# An antibody Fv against a GntR-type helix-turn-helix domain

The binder covered a helical patch, with its neighboring loops and strand, on an HTH gntR-type domain-containing protein from Catellatospora. This surface mixed hydrophobic side chains and exposed backbone with charges of both signs. All structures were modeled, and every effect on binding is a prediction drawn from them, not a measurement.

Target: MPISPPYAANIIADIRRQIAAGELKSGDQLPSLPALREHYGCSLGSVRNALDRLKASGELTSHQGIGYFVP

Starting Fv: VH: QVQLVQSGAEVKKPGSSVKVSCKASGYTFTNYDIHWVRQAPGQGLEWIGWIVLKSGLKEYNEKFKGKATITADESTNTAYMELSSLRSEDTAVYYCARATWDGELEYWGQGTLVTVSS VL: DIQMTQSPSTLSASVGDRVTITCRSSQSLTDSDGINYLEWYQQKPGKAPKLLIYKGSSLQSGVPARFSGSGSGTEFTLTISSLQPDDFATYYCFQSQFKGQTFGQGTKVEVK

The two are predicted to dock like this:
């Protein structure tokens, strides 16, 4: 049985798609947390949770106060 | 050093419009979001809206939809807020602020007083 | 829309007093990792607001240690452990967790 995706899973899948499609390239800074909140229609916390999972898998890096980047 | 310098005070008649500028320096303009906040005399802070410089995405407080228009000019590192159909209750100090990547309003302009009187 | 309510609206205090200001939100500002998306701002007459505390409890650079923030969920507090003359000001909480980013109505701390 497929599990209904939470907001974090939807955000993760979309960012992976953008990277695979070359819409997000190595070295790119992701939009701000509030900008991503508006784009995905959710809370800041949901966005951060998704980005942190992508960071844990090595698909993003982060720098305190500066944001998340495509490695 | 990060700096936001706003245009000078304005005195306007009811029914007219005003455009307040906010010139940014000391950082890469398109990497950060700009917010607009107002404060009527003796009143609290009201969030008006913002612009995401990376994309041009804008959001407005529902109260200010149709009243305020936020724009930016990347070639001059300047954000703008225009108010239309001015009324006396639009008399306020208007601030611009630059947000951190996390959305915290870290740097503020000096404020622009807009006075609407007949 | 998120409602942000501060209490008290006005507070009279003397230098040396411990001051506590409360901010309540209509929805939780805490994420599943325990991060709080609430800021406190200080504003003096004729001046722009100044960021004091971010993420509920982190002090902004240059802010004196007598300021602290605490709380989670829907209730947050700003505390000044020993009020100084420079601390007579109006304090605002602010949320960005949800669309329609919102200030509280403010708490004015004035001379008793």
């Amino acid at each position: 049985m497929p599990i209904s995706p939470p907001y974090a899973a939807n955000i993760i899948a979309d960012i992976r798609r953008q990277i695979a499609a070359g819409e997000l390239k190595s070295g790119d800074q992701l939009p701000s947390l509030p900008a991503l909140r508006e784009h995905y229609g959710c809370s800041l916390g949901s966005v951060r949770n998704a980005l942190d999972r992508l960071k844990a898998s090595g698909e993003l890096t982060s720098h305190q106060g500066i944001g998340y980047f495509v490695p | 050093q990060v700096q936001l310098v706003q245009s000078g005070a304005e005195v306007k008649k009811p029914g007219s419009s005003v455009k307040v500028s906010c010139k940014a320096s000391g950082y890469t303009f398109t990497n950060y979001d700009i917010h607009w906040v107002r404060q009527a005399p003796g009143q609290g802070l009201e969030w008006i809206g913002w612009i995401v410089l990376k994309s041009g995405l804008k959001e407005y407080n529902e109260k200010f939809k149709g009243k305020a228009t936020i724009t930016a000019d990347e070639s001059t590192n300047t954000a703008y807020m225009e108010l239309s159909s001015l009324r006396s209750e639009d008399t306020a100090v208007y601030y611009c602020a630059r947000a951190t990547w996390d959305g915290e309003l870290e740097y503020w302009g000096q404020g622009t007083l807009v006075t609407v009187s007949s | 829309d998120i409602q942000m309510t501060q209490s008290p609206s006005t507070l009279s205090a003397s230098v040396g007093d411990r001051v506590t200001i409360t901010c309540r939100s209509s929805q939780s500002l805490t994420d599943s990792d325990g991060i709080n998306y609430l800021e406190w701002y200080q504003q003096k007459p004729g001046k722009a607001p100044k960021l004091l505390i971010y993420k509920g409890s982190s002090l902004q650079s240059g802010v004196p240690a007598r300021f602290s923030g605490s709380g989670s969920g829907t209730e947050f507090t700003l505390t000044i452990s020993s009020l100084q003359p420079d601390d007579f000001a109006t304090y605002y909480c602010f949320q960005s967790q949800f669309k329609g980013q919102t200030f509280g109505q403010g708490t004015k701390v004035e001379v008793k």

Residues are numbered sequentially along each chain. Each variant was compared with the baseline, the best design up to that point, and its edits were carried forward only where stated.

## Light-chain CDR-L1 and CDR-L3

Light-chain D33E with F98H was expected to leave affinity about the same. D33 had sat near the like charge of target D52, whereas E33 only grazed target N49. Position 98 exchanged packing against target S43 for a faint contact with target R37.

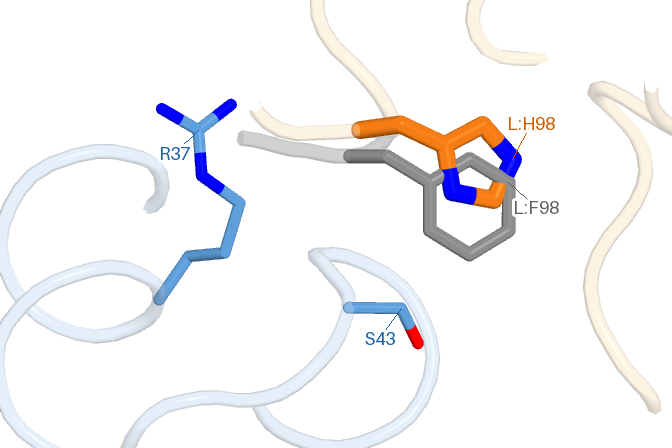
Light-chain F98H near target R37 and S43, with the old side chain gray, the new one orange and target residues blue. These views use one predicted model apiece and draw its polar contacts as dashes; the text follows the consensus of the predictions, so the two can differ.

Light-chain F98H with Q101A was expected to be a weaker binder. H98 made a backbone hydrogen bond to target R37, but alanine gave up Q101's packing on that arginine. Hydrogen bonds to target Q29 and N49 also disappeared. Since F98H had been tolerated in the previous pairing, Q101A was the likelier cause.

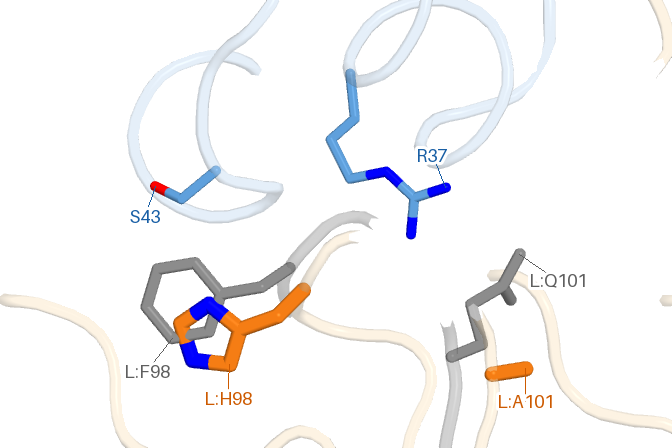
Light-chain F98H and Q101A near target R37 and S43.

## CDR-H3 and its neighbors

Heavy-chain D102Y was expected to enhance affinity and became the baseline. The aspartate had touched target L33 and formed a salt bridge with target R48, while the tyrosine rested on target G65. Light-chain D31 and D33 took over pairing with R48, and light-chain K55 no longer lay close to that like charge. The gain may have come from this rearrangement more than from the ring itself.

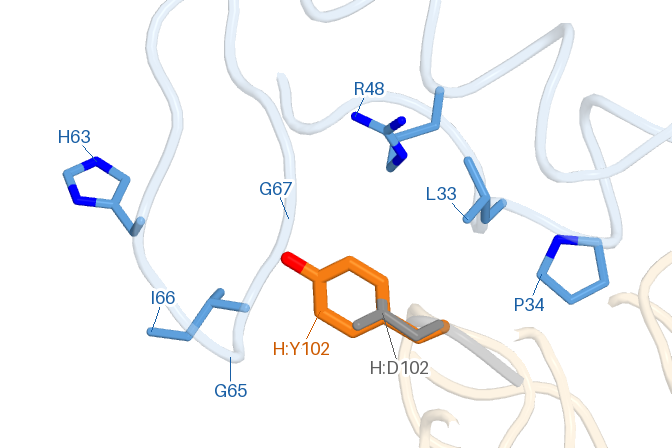
Heavy-chain D102Y with target L33, R48 and G65.

The calculation was indifferent to heavy-chain W101Y with light-chain Q97F. Tyrosine kept the tryptophan's hydrogen bonds and most of its packing across target P31–L33 and I66–Y68, but did not reach target L51. F97 replaced hydrogen bonds to the backbone of target L44 and G45 with packing on L44, keeping the main-chain bond to that leucine. A new salt bridge from light-chain K99 to target E38 may have offset the losses.

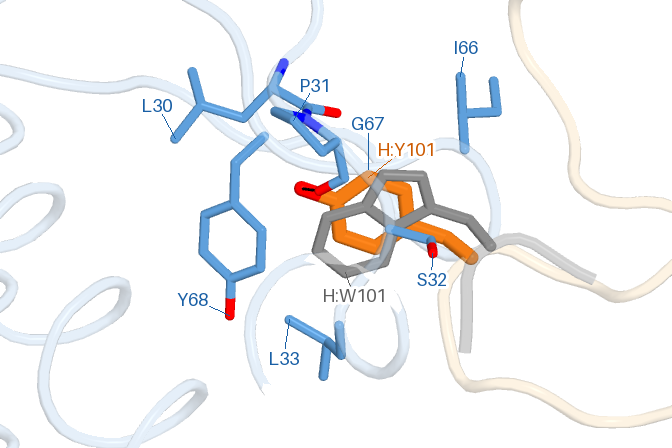
Heavy-chain W101Y among target L30–L33 and I66–Y68.

Heavy-chain L57F with Y102H was disfavored by the calculation. F57 lay against target E38, which the leucine had only brushed, and position 102 shifted from target G65 to L33. These contacts did not explain the decline.

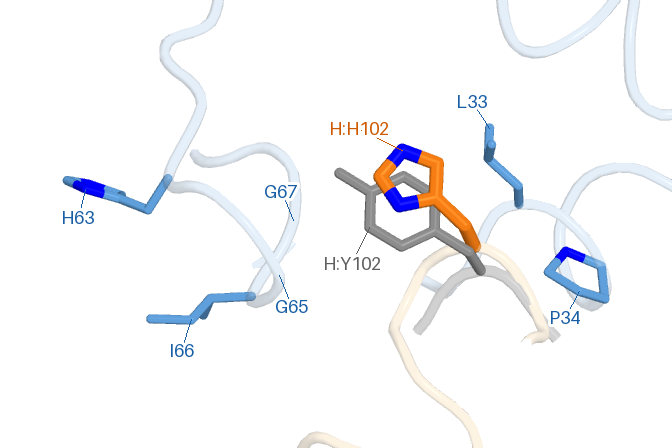
Heavy-chain Y102H with target L33, P34 and G65.

Heavy-chain G103I with light-chain Y37V was expected to reduce affinity sharply, and no reliable complex was obtained. G103 had just reached target P34, so a branched side chain may have crowded the site or distorted the loop. Valine also could not reproduce Y37's hydrogen bond to target R48, and was probably too short to cover target L44 and G45.

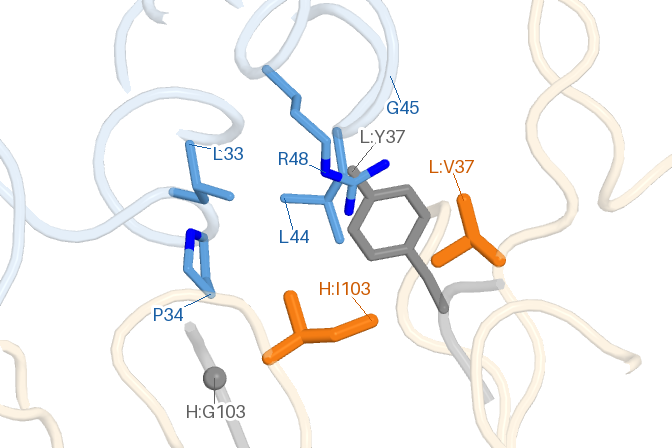
Light-chain Y37V and heavy-chain G103I near target P34, L44, G45 and R48.

## Around target R48 and S32

Light-chain Y37D with Q97G brought no appreciable change in expected affinity. D37 still touched target L44 and formed a salt bridge with target R48, while light-chain D33 lost its own. G97 retained only the main-chain hydrogen bond to L44. This suggested that the glutamine side chain was dispensable and that position 37 could serve R48 without a ring.

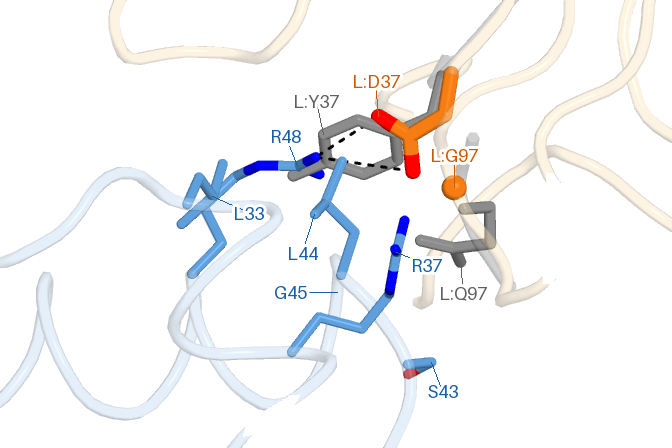
Light-chain Q97G and Y37D with target S43, L44, G45 and R48.

Making D33E in both the heavy chain and the light chain was expected to give a much weaker binder, with no dependable model of the complex. Heavy-chain D33 had hydrogen-bonded to target S32, and light-chain D33 had paired with target R48. Both charges were conserved, so side-chain length probably mattered. The light-chain edit had been tolerated earlier, pointing to the heavy chain, although that test preceded the pairing with R48.

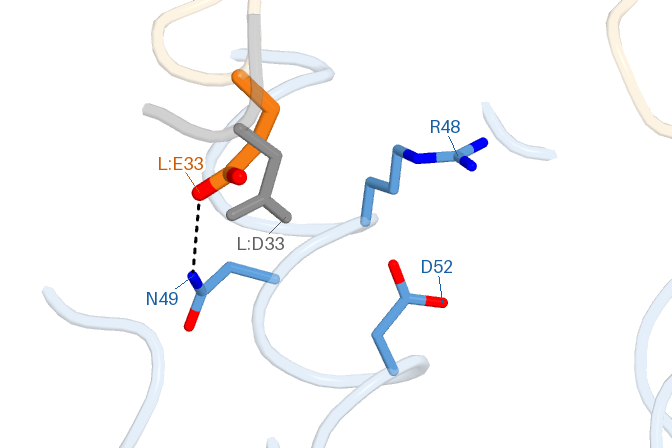
Light-chain D33E near target R48, N49 and D52.

## Around target R37, E38 and G45

Light-chain F98E alone was neither favored nor disfavored by the calculation. The ring's packing on target S43 gave way to glancing contacts with target S43 and R37, without a salt bridge. Position 98 appeared to contribute little.

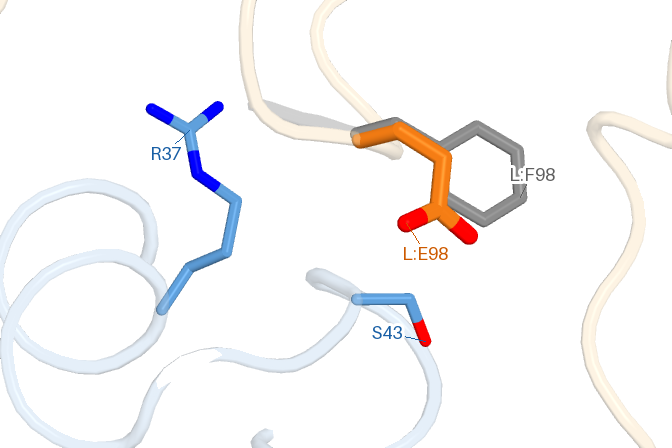
Light-chain F98E beside target R37 and S43.

Heavy-chain E59R with light-chain D31S was expected to be a stronger binder, and both edits were carried forward. E59 had paired with target R37 but sat close to the like charge of target E38. Arginine turned that repulsion into a salt bridge with E38. S31 gave up the aspartate's bridge to target R48 and hydrogen-bonded to the backbone of target G45. Either edit could have supplied the gain.

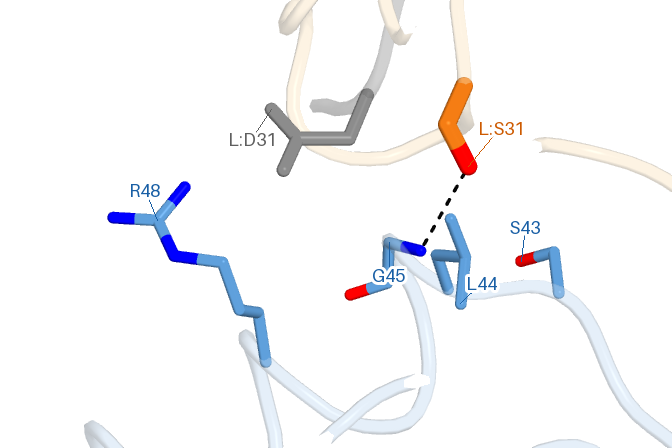
Light-chain D31S with target S43, L44, G45 and R48.

## Heavy-chain positions 101 and 102 with CDR-L3

Heavy-chain Y102D with light-chain S96H was favored by the calculation and became the baseline. Y102 had by then only marginal contacts, and aspartate restored the salt bridge to target R48, which light-chain position 31 no longer supplied. H96 lost the serine's backbone hydrogen bond to target R37, but heavy-chain W101 gained packing on target L36 and a main-chain bond to target G65. The preferred residue at 102 may therefore depend on R48's other partners, although S96H was not tested separately.

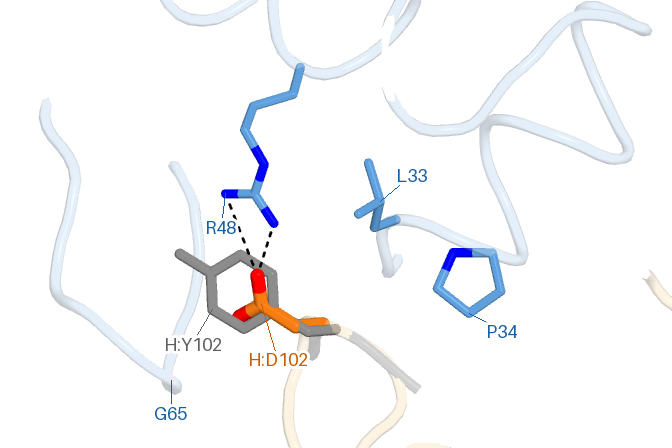
Heavy-chain Y102D with target L33, P34, R48 and G65.

Heavy-chain W101Y with light-chain H96L was expected to reduce affinity. L96 recovered the backbone hydrogen bond to target R37. The smaller ring at 101, however, lost packing on target Q29, L36 and L51 and hydrogen bonds to target L30 and G65. Tyrosine had been tolerated earlier, so any cost probably depended on its partner edit or on the tryptophan's now broader contacts.

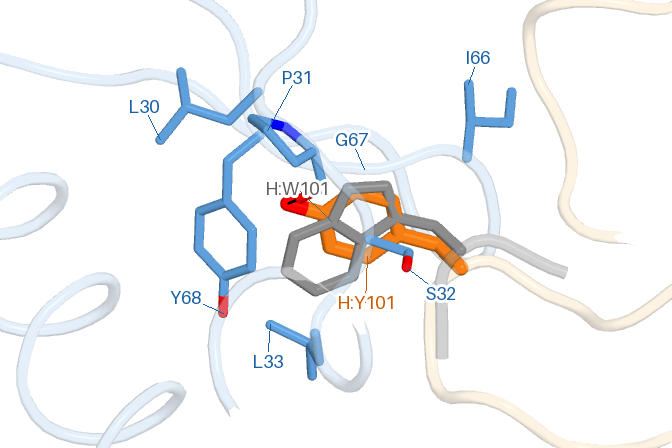
Heavy-chain W101Y against target L30–L33 and I66–Y68.

## The target Q29–S32 loop

Heavy-chain D33F with light-chain F98Y was strongly disfavored by the calculation, which could not place the binder with confidence. Phenylalanine put a bulky nonpolar ring where aspartate had hydrogen-bonded to target S32. F98 had only skimmed target R37 and had tolerated other replacements, making D33F the likelier cause.

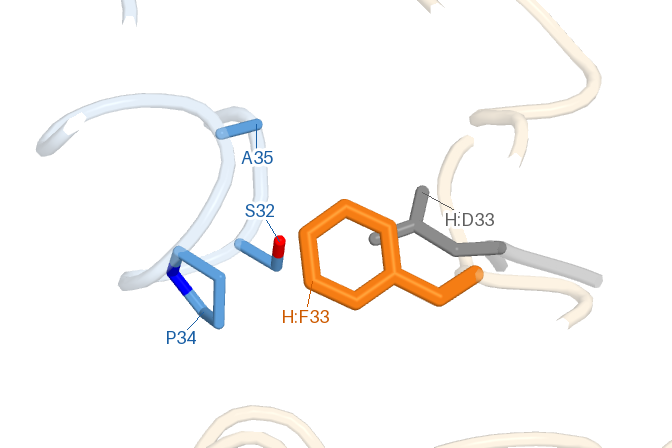
Heavy-chain D33F near target S32, P34 and A35.

Heavy-chain K54M alone was expected to be a much weaker binder. Methionine kept the packing on target Q29 and P31 and added target L30, but lacked the amino group that had hydrogen-bonded to Q29. Heavy-chain N31 and W101 also lost contact with Q29. The lysine's charged tip thus seemed to help hold this edge of the interface.

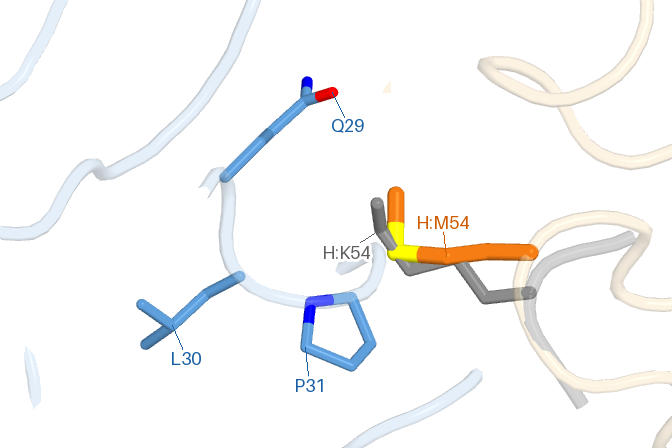
Heavy-chain K54M with target Q29, L30 and P31.

Heavy-chain D33Q with T100R was expected to reduce affinity greatly. Q33 still hydrogen-bonded to target S32 and added packing on target P34, while R100 loosened the threonine's contact with target G65. Heavy-chain K54 lost its hold on target Q29, and heavy-chain V52 left target A35. The longer side chains may have displaced the neighboring loops, so keeping the S32 bond was not enough.

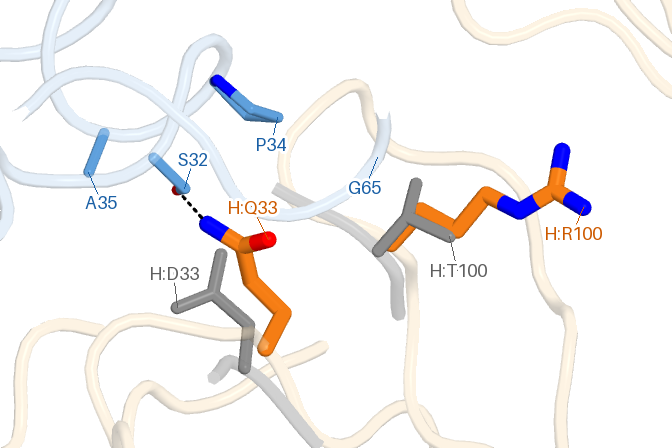
Heavy-chain D33Q and T100R with target S32, P34, A35 and G65.

## CDR-L1 at target S43–S46

Light-chain S31P with S32R was disfavored by the calculation. The serines had hydrogen-bonded to target S43 and the backbone of target G45 and S46, and neither replacement made a lasting contact. Proline cannot donate a hydrogen bond, and arginine was probably too long for this close approach.

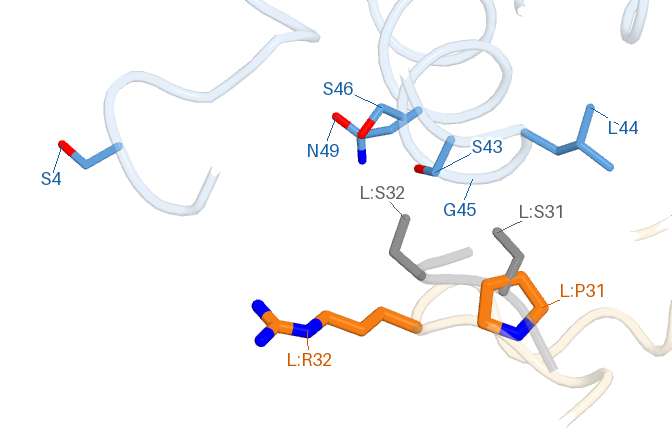
Light-chain S32R and S31P near target S43–S46.

## The complete interface

The best design differed from the start by heavy-chain E59R and light-chain D31S and S96H, with heavy-chain position 102 back at aspartate. It was expected to be a much stronger binder than the starting Fv, and its interface was modeled with confidence.

Final Fv: VH: QVQLVQSGAEVKKPGSSVKVSCKASGYTFTNYDIHWVRQAPGQGLEWIGWIVLKSGLKRYNEKFKGKATITADESTNTAYMELSSLRSEDTAVYYCARATWDGELEYWGQGTLVTVSS VL: DIQMTQSPSTLSASVGDRVTITCRSSQSLTSSDGINYLEWYQQKPGKAPKLLIYKGSSLQSGVPARFSGSGSGTEFTLTISSLQPDDFATYYCFQHQFKGQTFGQGTKVEVK

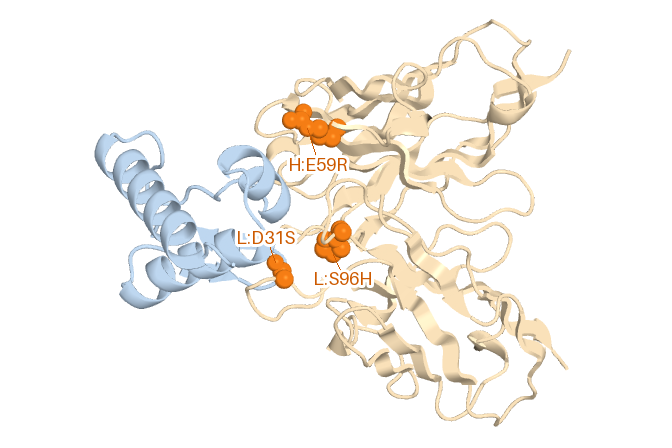
The final complex, with the target pale blue, the binder pale orange and side chains that differ from the start shown as orange spheres.

The predictions favored a large aromatic at heavy-chain 101, preferably tryptophan, packed between target P31–L33 and I66–Y68 and bonded to the target backbone. Beside it, they favored a short aspartate at heavy-chain 33 for target S32 and a lysine at heavy-chain 54 for target Q29. Target E38 was best met by positive charge, from heavy-chain R59 and light-chain K99. Target R48 suited acidic and hydrogen-bonding partners, finally heavy-chain D102 and light-chain D33 and Y37, although the arrangement could vary. Small hydroxyl side chains at light-chain 31 and 32 fitted target S43–S46, while light-chain 97 and 98 were permissive.

The clearest predicted liability was replacing heavy-chain K54 with a nonpolar residue. On the less direct evidence of paired edits, the calculations also argued against enlarging heavy-chain D33, T100 or G103, putting valine at light-chain 37 or alanine at light-chain 101, and replacing the serines at light-chain 31 and 32 with rigid or long side chains.